An aspartate sits among mostly uncharged neighbours on one helical face of the target, a DUF6968 family protein from an unclassified Neisseria. That face, with nearby strands and loops, forms the site for a nanobody. Every structure and every verdict on binding here comes from prediction, not measurement.

Target sequence: MTKTALLSRHNAFAHRVLEVAGQPGETVEVFIGKPEIYHDNEEEWIRHYRIVGAGKDFNFGVIGIDGIQALQHALTLIDASIIGADMQLTWLGQDDLGFVKSETS

Starting nanobody: EVQLVESGGGLVQTGDSLRLSCAASGSVSSDNVMAWFRQAPGKQRELVARVLGSSTTEYADFAKVRFTISRDTAKQTVYLQMSSLRPEDTAVYYCAVVIDRKLYWGQGTQVTVSS

The predicted pose of the binder on its target:
């Protein structure tokens, strides 16, 4: 991937389509990029993500100590980004968007 | 119940630095994403920065160079170090935390940057 390419379904590692609650046909797409070694610090990994739709276009890079941690962080931060932007989204008709799992206690 | 209390806002001049603090009470862990948002008069509230754990950070484009979010998980406190402040940074700055996919807000602290 070029260092300036925006994530899309053509270059993303993973892709999910979410629906805007109460607005049939309106969608928000989430893309997660391939794992990359962080070029300014060869000891860390970066995972890019993009959330686009409903008038929003968020693009972030998430650092982890390895590619697994970067992915885990990306999933948590994707969910936080959706919540922080007050996006009322569903996946497969449900409020659980499937990016993070929580144990009930 | 979680409560968030911001402090450190005030009136400063263009080019000054300012450090905001947000103390959290209740059940907040390092797994909960904490964030700073801001809202200028007549504008929508916008993300400034967020942090997961002690050091995994994300910044809005306008904040990438001039602002630093940090977190002391032992004190349940998040900070926003702002440098090279400009009049357009004038806003109420809000601390936020995500718990169980719900967003909790502090009361906000006013930052005013004069020319």
């Amino acid at each position: 991937m070029t260092k300036t390419a925006l994530l899309s379904r053509h270059n993303a590692f993973a892709h999910r389509v979410l629906e805007v609650a109460g607005q049939p046909g309106e969608t928000v797409e989430v893309f997660i990029g391939k794992p990359e070694i962080y070029h300014d610090n060869e000891e860390e990994w970066i995972r890019h993500y993009r959330i686009v739709g409903a008038g929003k276009d968020f693009n972030f890079g998430v650092i982890g100590i390895d590619g697994i941690q970067a992915l885990q962080h990306a999933l948590t931060l994707i969910d936080a980004s959706i919540i922080g932007a007050d996006m009322q989204l569903t996946w497969l008709g449900q409020d659980d968007l499937g990016f993070v799992k929580s144990e009930t206690s | 119940e979680v409560q968030l209390v911001e402090s450190g806002g005030g009136l400063v001049q263009t080019g000054d630095s300012l450090r905001l603090s947000c103390a959290a009470s209740g059940s907040v862990s390092s797994d909960n994403v904490m964030a700073w948002f801001r809202q200028a008069p007549g504008k929508q509230r916008e993300l400034v920065a967020r942090v997961l754990g002690s050091s995994t950070t994300e910044y809005a484009d306008f904040a990438k160079v001039r602002f630093t979010i940090s977190r002391d998980t032992a004190k349940q406190t998040v900070y926003l170090q702002m440098s090279s402040l400009r009049p357009e940074d004038t806003a109420v700055y809000y601390c936020a935390v995500v718990i169980d996919r719900k967003l909790y807000w502090g009361q906000g602290t006013q930052v005013t940057v004069s020319s």

Numbering runs sequentially along each chain, not by an antibody scheme. Residues are the nanobody's unless marked as the target's.

In CDR2, Glu58 hydrogen-bonds to target Tyr49 and rests against target Phe60 and Leu77, while Leu103 in CDR3 grazes target Ile83 and Gly84. What does p.Glu58Leu/p.Leu103Phe do?

Result: The candidate scores far below the starting design. No reliable pose emerges, so contacts cannot explain the loss.

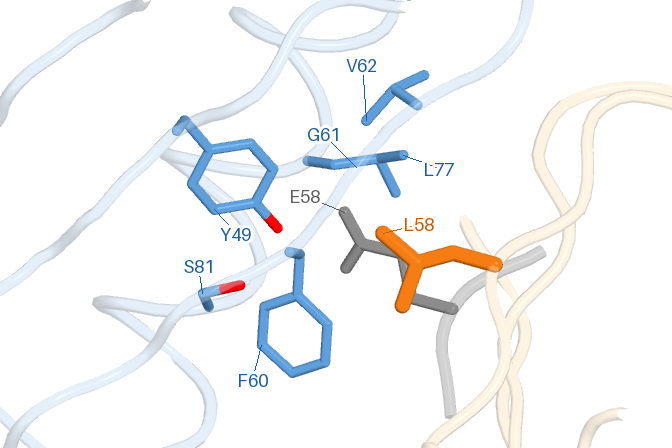
The p.Glu58Leu site near target Tyr49, Phe60 and Leu77, with the old side chain gray, the new one orange and target residues blue. Here and below, any dashes link polar atoms that lie close in one sampled model; only those that persist from model to model count as bonds in the text.

In CDR2, Leu52 lies against target His73, Thr76 and Leu77, and Thr56 hydrogen-bonds to that histidine. Val98 in CDR3 skims target Ala80 and Ile83. How does p.Leu52Ser/p.Thr56Tyr/p.Val98Arg fare?

Result: The calculation strongly disfavors it and cannot place it confidently. Losing leucine's nonpolar cover of the helix may contribute.

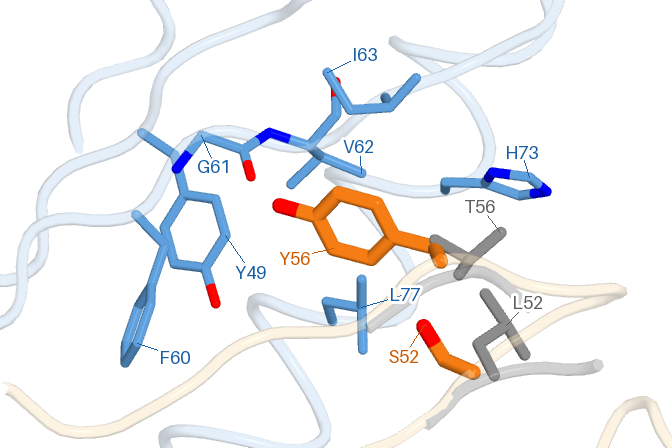
Replacements p.Leu52Ser/p.Thr56Tyr, overlaid on the earlier pose near target His73 and Leu77.

What follows from p.Glu58Val/p.Val98His/p.Asp100Asn, which alters the glutamate bonded to target Tyr49, the valine skimming the helix and an aspartate with no steady partner?

Result: It scores above the start and becomes the best design so far, carrying all three replacements forward. Val58 and framework Leu47 meet target Phe60, His98 settles against target Ala80 and Ile83, and Arg50 gains a hydrogen bond to the backbone of target Ala80. Fuller packing probably helps, though no replacement can be credited alone.

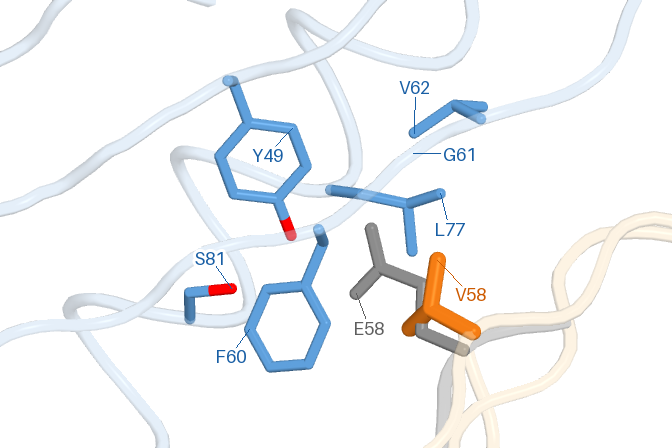
Replacement p.Glu58Val beside target Tyr49, Phe60 and Leu77.

Val28 and Ser54 make no lasting contact, whereas Thr56 bonds to target His73. What is the effect of p.Val28Ile/p.Ser54Gly/p.Thr56Ser?

Result: It is predicted to be strongly deleterious. Ser56 keeps the histidine bond and adds one to the backbone of target Ile63, while framework Phe37 leaves target Gly84. These modest shifts do not readily explain the drop.

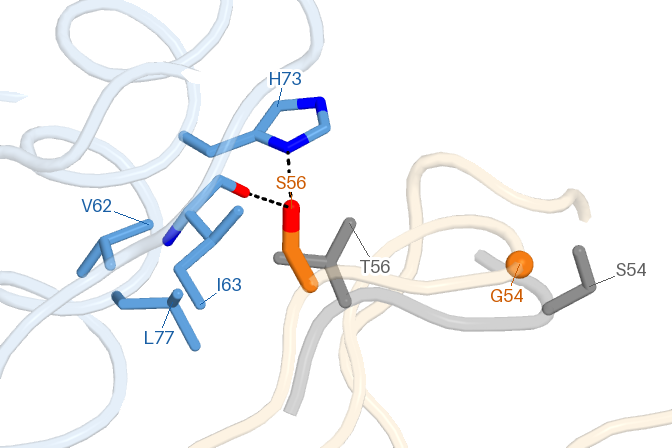
Replacements p.Ser54Gly/p.Thr56Ser near target Ile63 and His73.

Arg101 in CDR3 forms a salt bridge with target Asp79 and bonds to the backbone of target Asp95. Leu52 covers the helix, and Leu103 just reaches it. Where does p.Leu52Glu/p.Arg101Tyr/p.Leu103Ser land?

Result: It scores far below the best design so far, without a dependable pose. Putting a charge against target Leu77 and removing the salt bridge are both plausible costs.

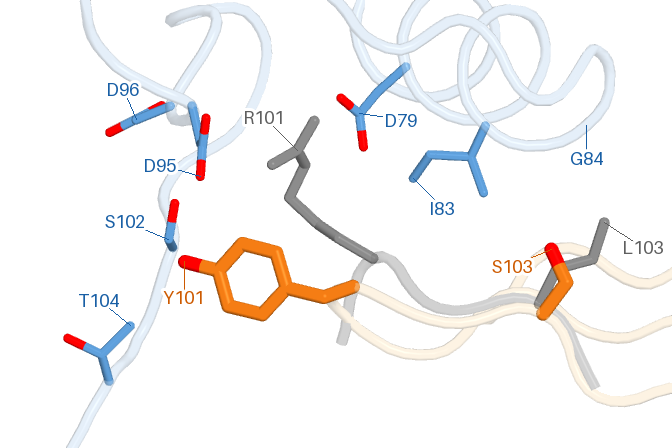
Replacements p.Arg101Tyr/p.Leu103Ser, overlaid on the earlier pose near target Asp79, Ile83 and Asp95.

Arg50 in CDR2 lies along target Leu77 and hydrogen-bonds to target Ala80 and Ser81. His98 presses on target Ala80 and Ile83, and Leu103 brushes the latter. How does p.Arg50Glu/p.His98Thr/p.Leu103Trp compare?

Result: It is heavily disfavored by the calculation. Glu50 loses target Ala80, and Thr98 loses target Ile83. Trp103 contacts both, but apparently cannot make up for the shorter side chains or the reversed charge.

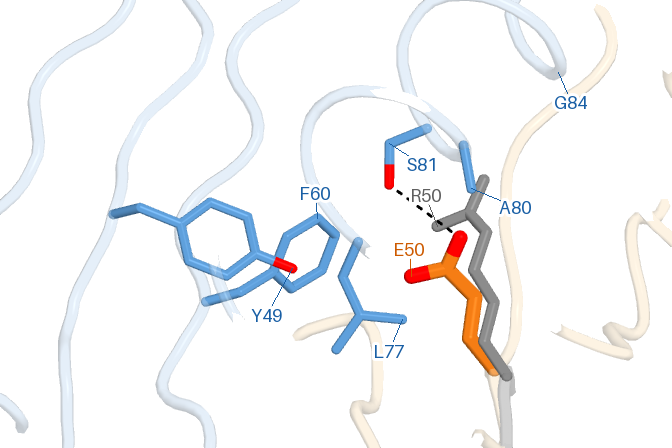
Replacement p.Arg50Glu beside target Leu77, Ala80 and Ser81.

Val33 in CDR1 sits against target Leu77 and Ala80, on the helix that Leu52 and His98 also touch. What happens with p.Val33Trp/p.Leu52His/p.His98Tyr?

Result: The candidate scores far below the best design so far, and its placement is uncertain. Three larger side chains may crowd the helix.

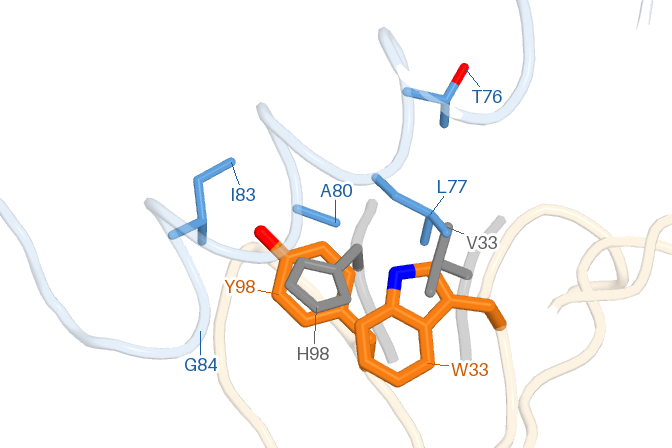
Replacements p.Val33Trp/p.His98Tyr near target Leu77, Ala80 and Ile83.

Ile99 has no steady partner, and Leu103 only grazes target Ile83 and Gly84. What comes of p.Ile99Lys/p.Leu103Gln?

Result: The pair is predicted to be beneficial and joins the best design so far. Neither new side chain gains a contact, but His98 now hydrogen-bonds to target Asp79, while Arg101 leaves target Ile83. The benefit may be indirect, with polar residues at the rim letting CDR3 settle differently.

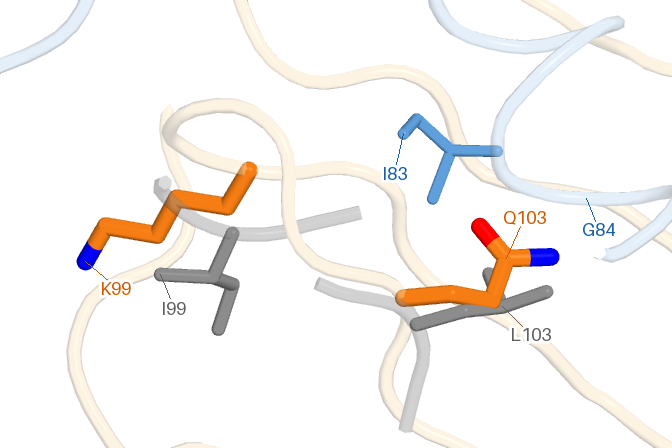
Replacements p.Ile99Lys/p.Leu103Gln with target Ile83 and Gly84.

His98 now bonds to target Asp79, and Asn100 to the backbone of target Glu103. How does p.His98Thr/p.Asn100Gly perform?

Result: The calculation strongly disfavors it. Both bonds disappear, as does the one from Arg50 to target Ala80. Thr98 still meets the helix but is probably too short to reach the aspartate.

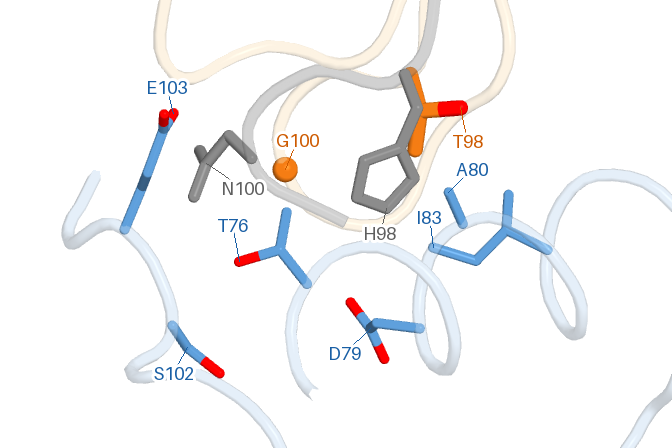
Replacements p.His98Thr/p.Asn100Gly near target Asp79, Ala80 and Glu103.

With Val33 against target Leu77 and Ala80, and His98 bonded to target Asp79, what does p.Val33Glu/p.His98Phe do?

Result: It is predicted to be highly deleterious, and no convincing pose is found. A carboxylate likely suits that nonpolar patch poorly, and phenylalanine cannot supply histidine's hydrogen bond.

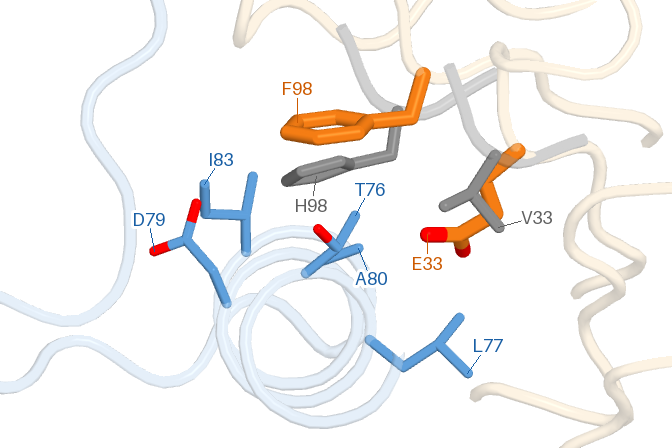
Replacements p.Val33Glu/p.His98Phe near target Leu77, Asp79 and Ala80.

Lys99 makes no lasting contact, while Asn100 holds the backbone of target Glu103. What about p.Lys99Leu/p.Asn100Ser?

Result: This candidate scores below the best design so far. Ser100 loses the bond and Leu99 finds no partner, so either the shorter reach or an exposed nonpolar group could be responsible.

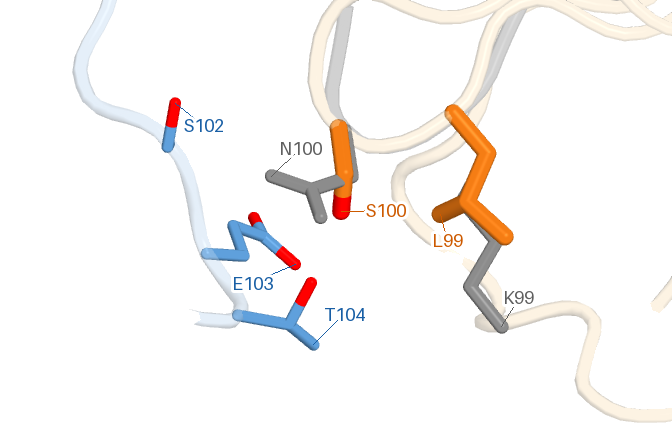
Replacements p.Lys99Leu/p.Asn100Ser beside target Ser102, Glu103 and Thr104.

Thr56 rests on target His73, His98 bonds to target Asp79, and Lys102 skims target Ile83. How does p.Thr56Ser/p.His98Val/p.Lys102Arg fare?

Result: It is strongly disfavored by the calculation. Ser56 gains a bond to target His73, but Val98 loses the aspartate, and Arg50 and Arg101 lose their bonds to the target backbone. The thinner polar network is a likely cause.

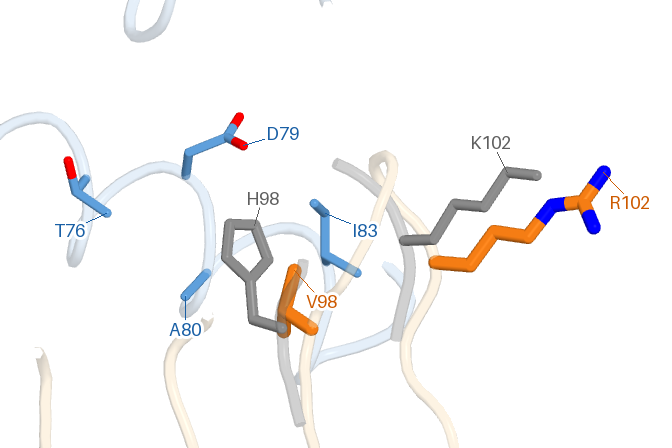
Replacements p.His98Val/p.Lys102Arg near target Asp79, Ala80 and Ile83.

Arg50 spans target Leu77, Ala80 and Ser81, whereas Asp31 and Tyr59 only brush target Thr76 and Phe60, respectively. What follows from p.Asp31Asn/p.Arg50Ser/p.Tyr59Phe?

Result: It scores far below the best design so far. Ser50 retains only a faint touch on target Leu77, which Val58 now meets. Contacts at the other two positions are unchanged, suggesting that arginine's reach and hydrogen bonds are the main loss.

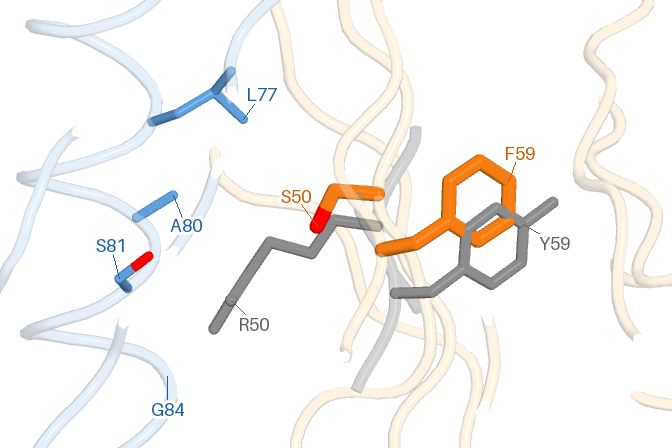
Replacements p.Arg50Ser/p.Tyr59Phe with target Leu77, Ala80 and Ser81.

Leu52 covers target His73, Thr76 and Leu77, and Arg101 pairs with target Asp79. What is the effect of p.Leu52Lys/p.Arg101Leu?

Result: The prediction is strongly deleterious, with no trustworthy pose. Both replacements plausibly mismatch their surroundings, adding charge to a packed surface and removing it from a salt bridge.

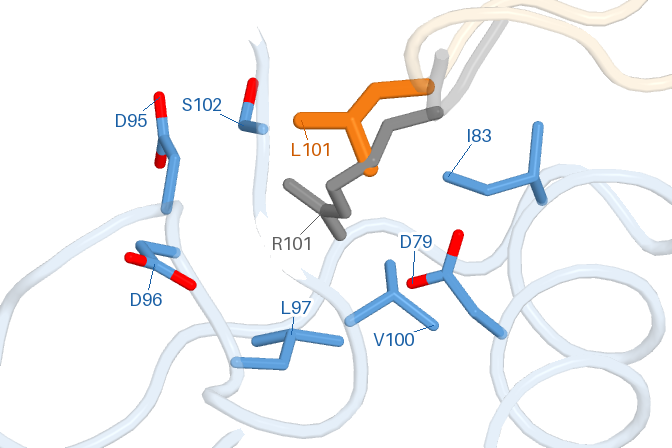
Replacement p.Arg101Leu, overlaid on the earlier pose near target Asp79, Asp95 and Val100.

Thr56 touches target His73, and Arg101 engages target Asp79, Asp95, Val100 and Ser102. Where does p.Thr56Tyr/p.Arg101Leu land?

Result: The calculation heavily disfavors it. Tyr56 adds contact with target Ile63 and a bond to target Gln69, but Leu52 slips off target Leu77. Leu101 keeps only target Val100 and Ser102, and losing both aspartates may outweigh the gains.

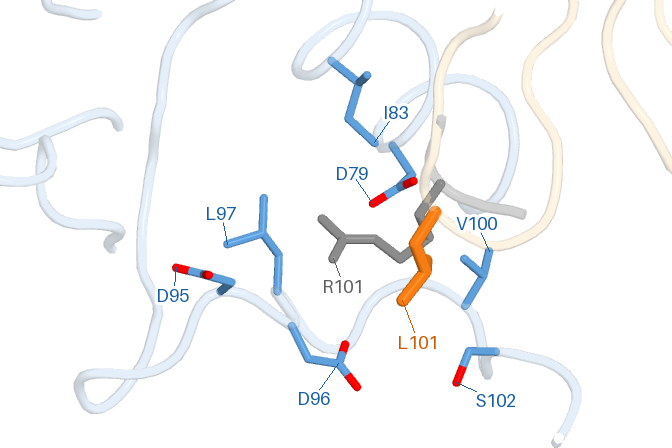
Replacement p.Arg101Leu among target Asp79, Asp95, Val100 and Ser102.

Leu52 lies on the helix, Asn100 bonds to target Glu103, and Arg101 pairs with target Asp79. How does p.Leu52Phe/p.Asn100Asp/p.Arg101Lys compare?

Result: It scores far below the best design so far. Phe52 misses target Leu77, Thr56 leaves target His73, Asp100 brings a like charge near target Glu103, and Lys101 switches to target Asp96. Any of these could contribute.

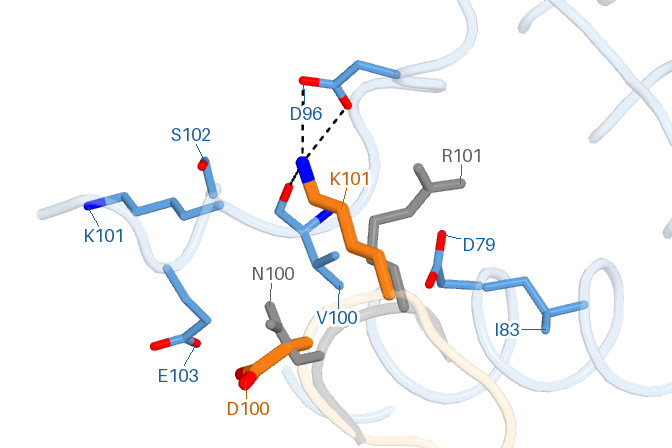
Replacements p.Asn100Asp/p.Arg101Lys near target Asp79, Asp96 and Glu103.

The best design overall carries p.Glu58Val/p.Val98His/p.Ile99Lys/p.Asp100Asn/p.Leu103Gln. It scores far above the start, and its interface is predicted with moderate confidence.

Final nanobody: EVQLVESGGGLVQTGDSLRLSCAASGSVSSDNVMAWFRQAPGKQRELVARVLGSSTTVYADFAKVRFTISRDTAKQTVYLQMSSLRPEDTAVYYCAVHKNRKQYWGQGTQVTVSS

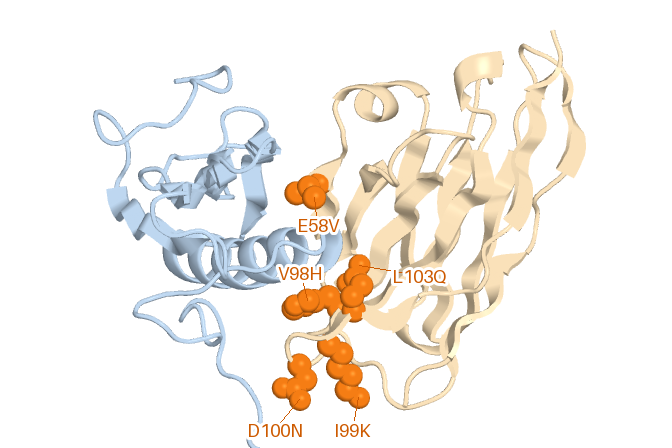
The final complex, with the target pale blue, the nanobody pale orange and side chains that differ from the start as orange spheres.

Against this target, the predictions favor modest nonpolar side chains on the nonpolar patches: Val33 and Leu52 around target Leu77, and Leu47 and Val58 on target Phe60. They also favor polar groups with enough reach: Arg50 for target Ala80 and Ser81, His98 and Arg101 for target Asp79, and neutral Asn100 for the backbone of target Glu103. Polar residues are favored as a pair at the peripheral positions 99 and 103.

Because every candidate combines replacements, each single-position preference remains an inference. With that caution, the predictions argue against charge or extra bulk at 33 and 52, shortening 50, placing an acid at 100, and giving up either partner of target Asp79.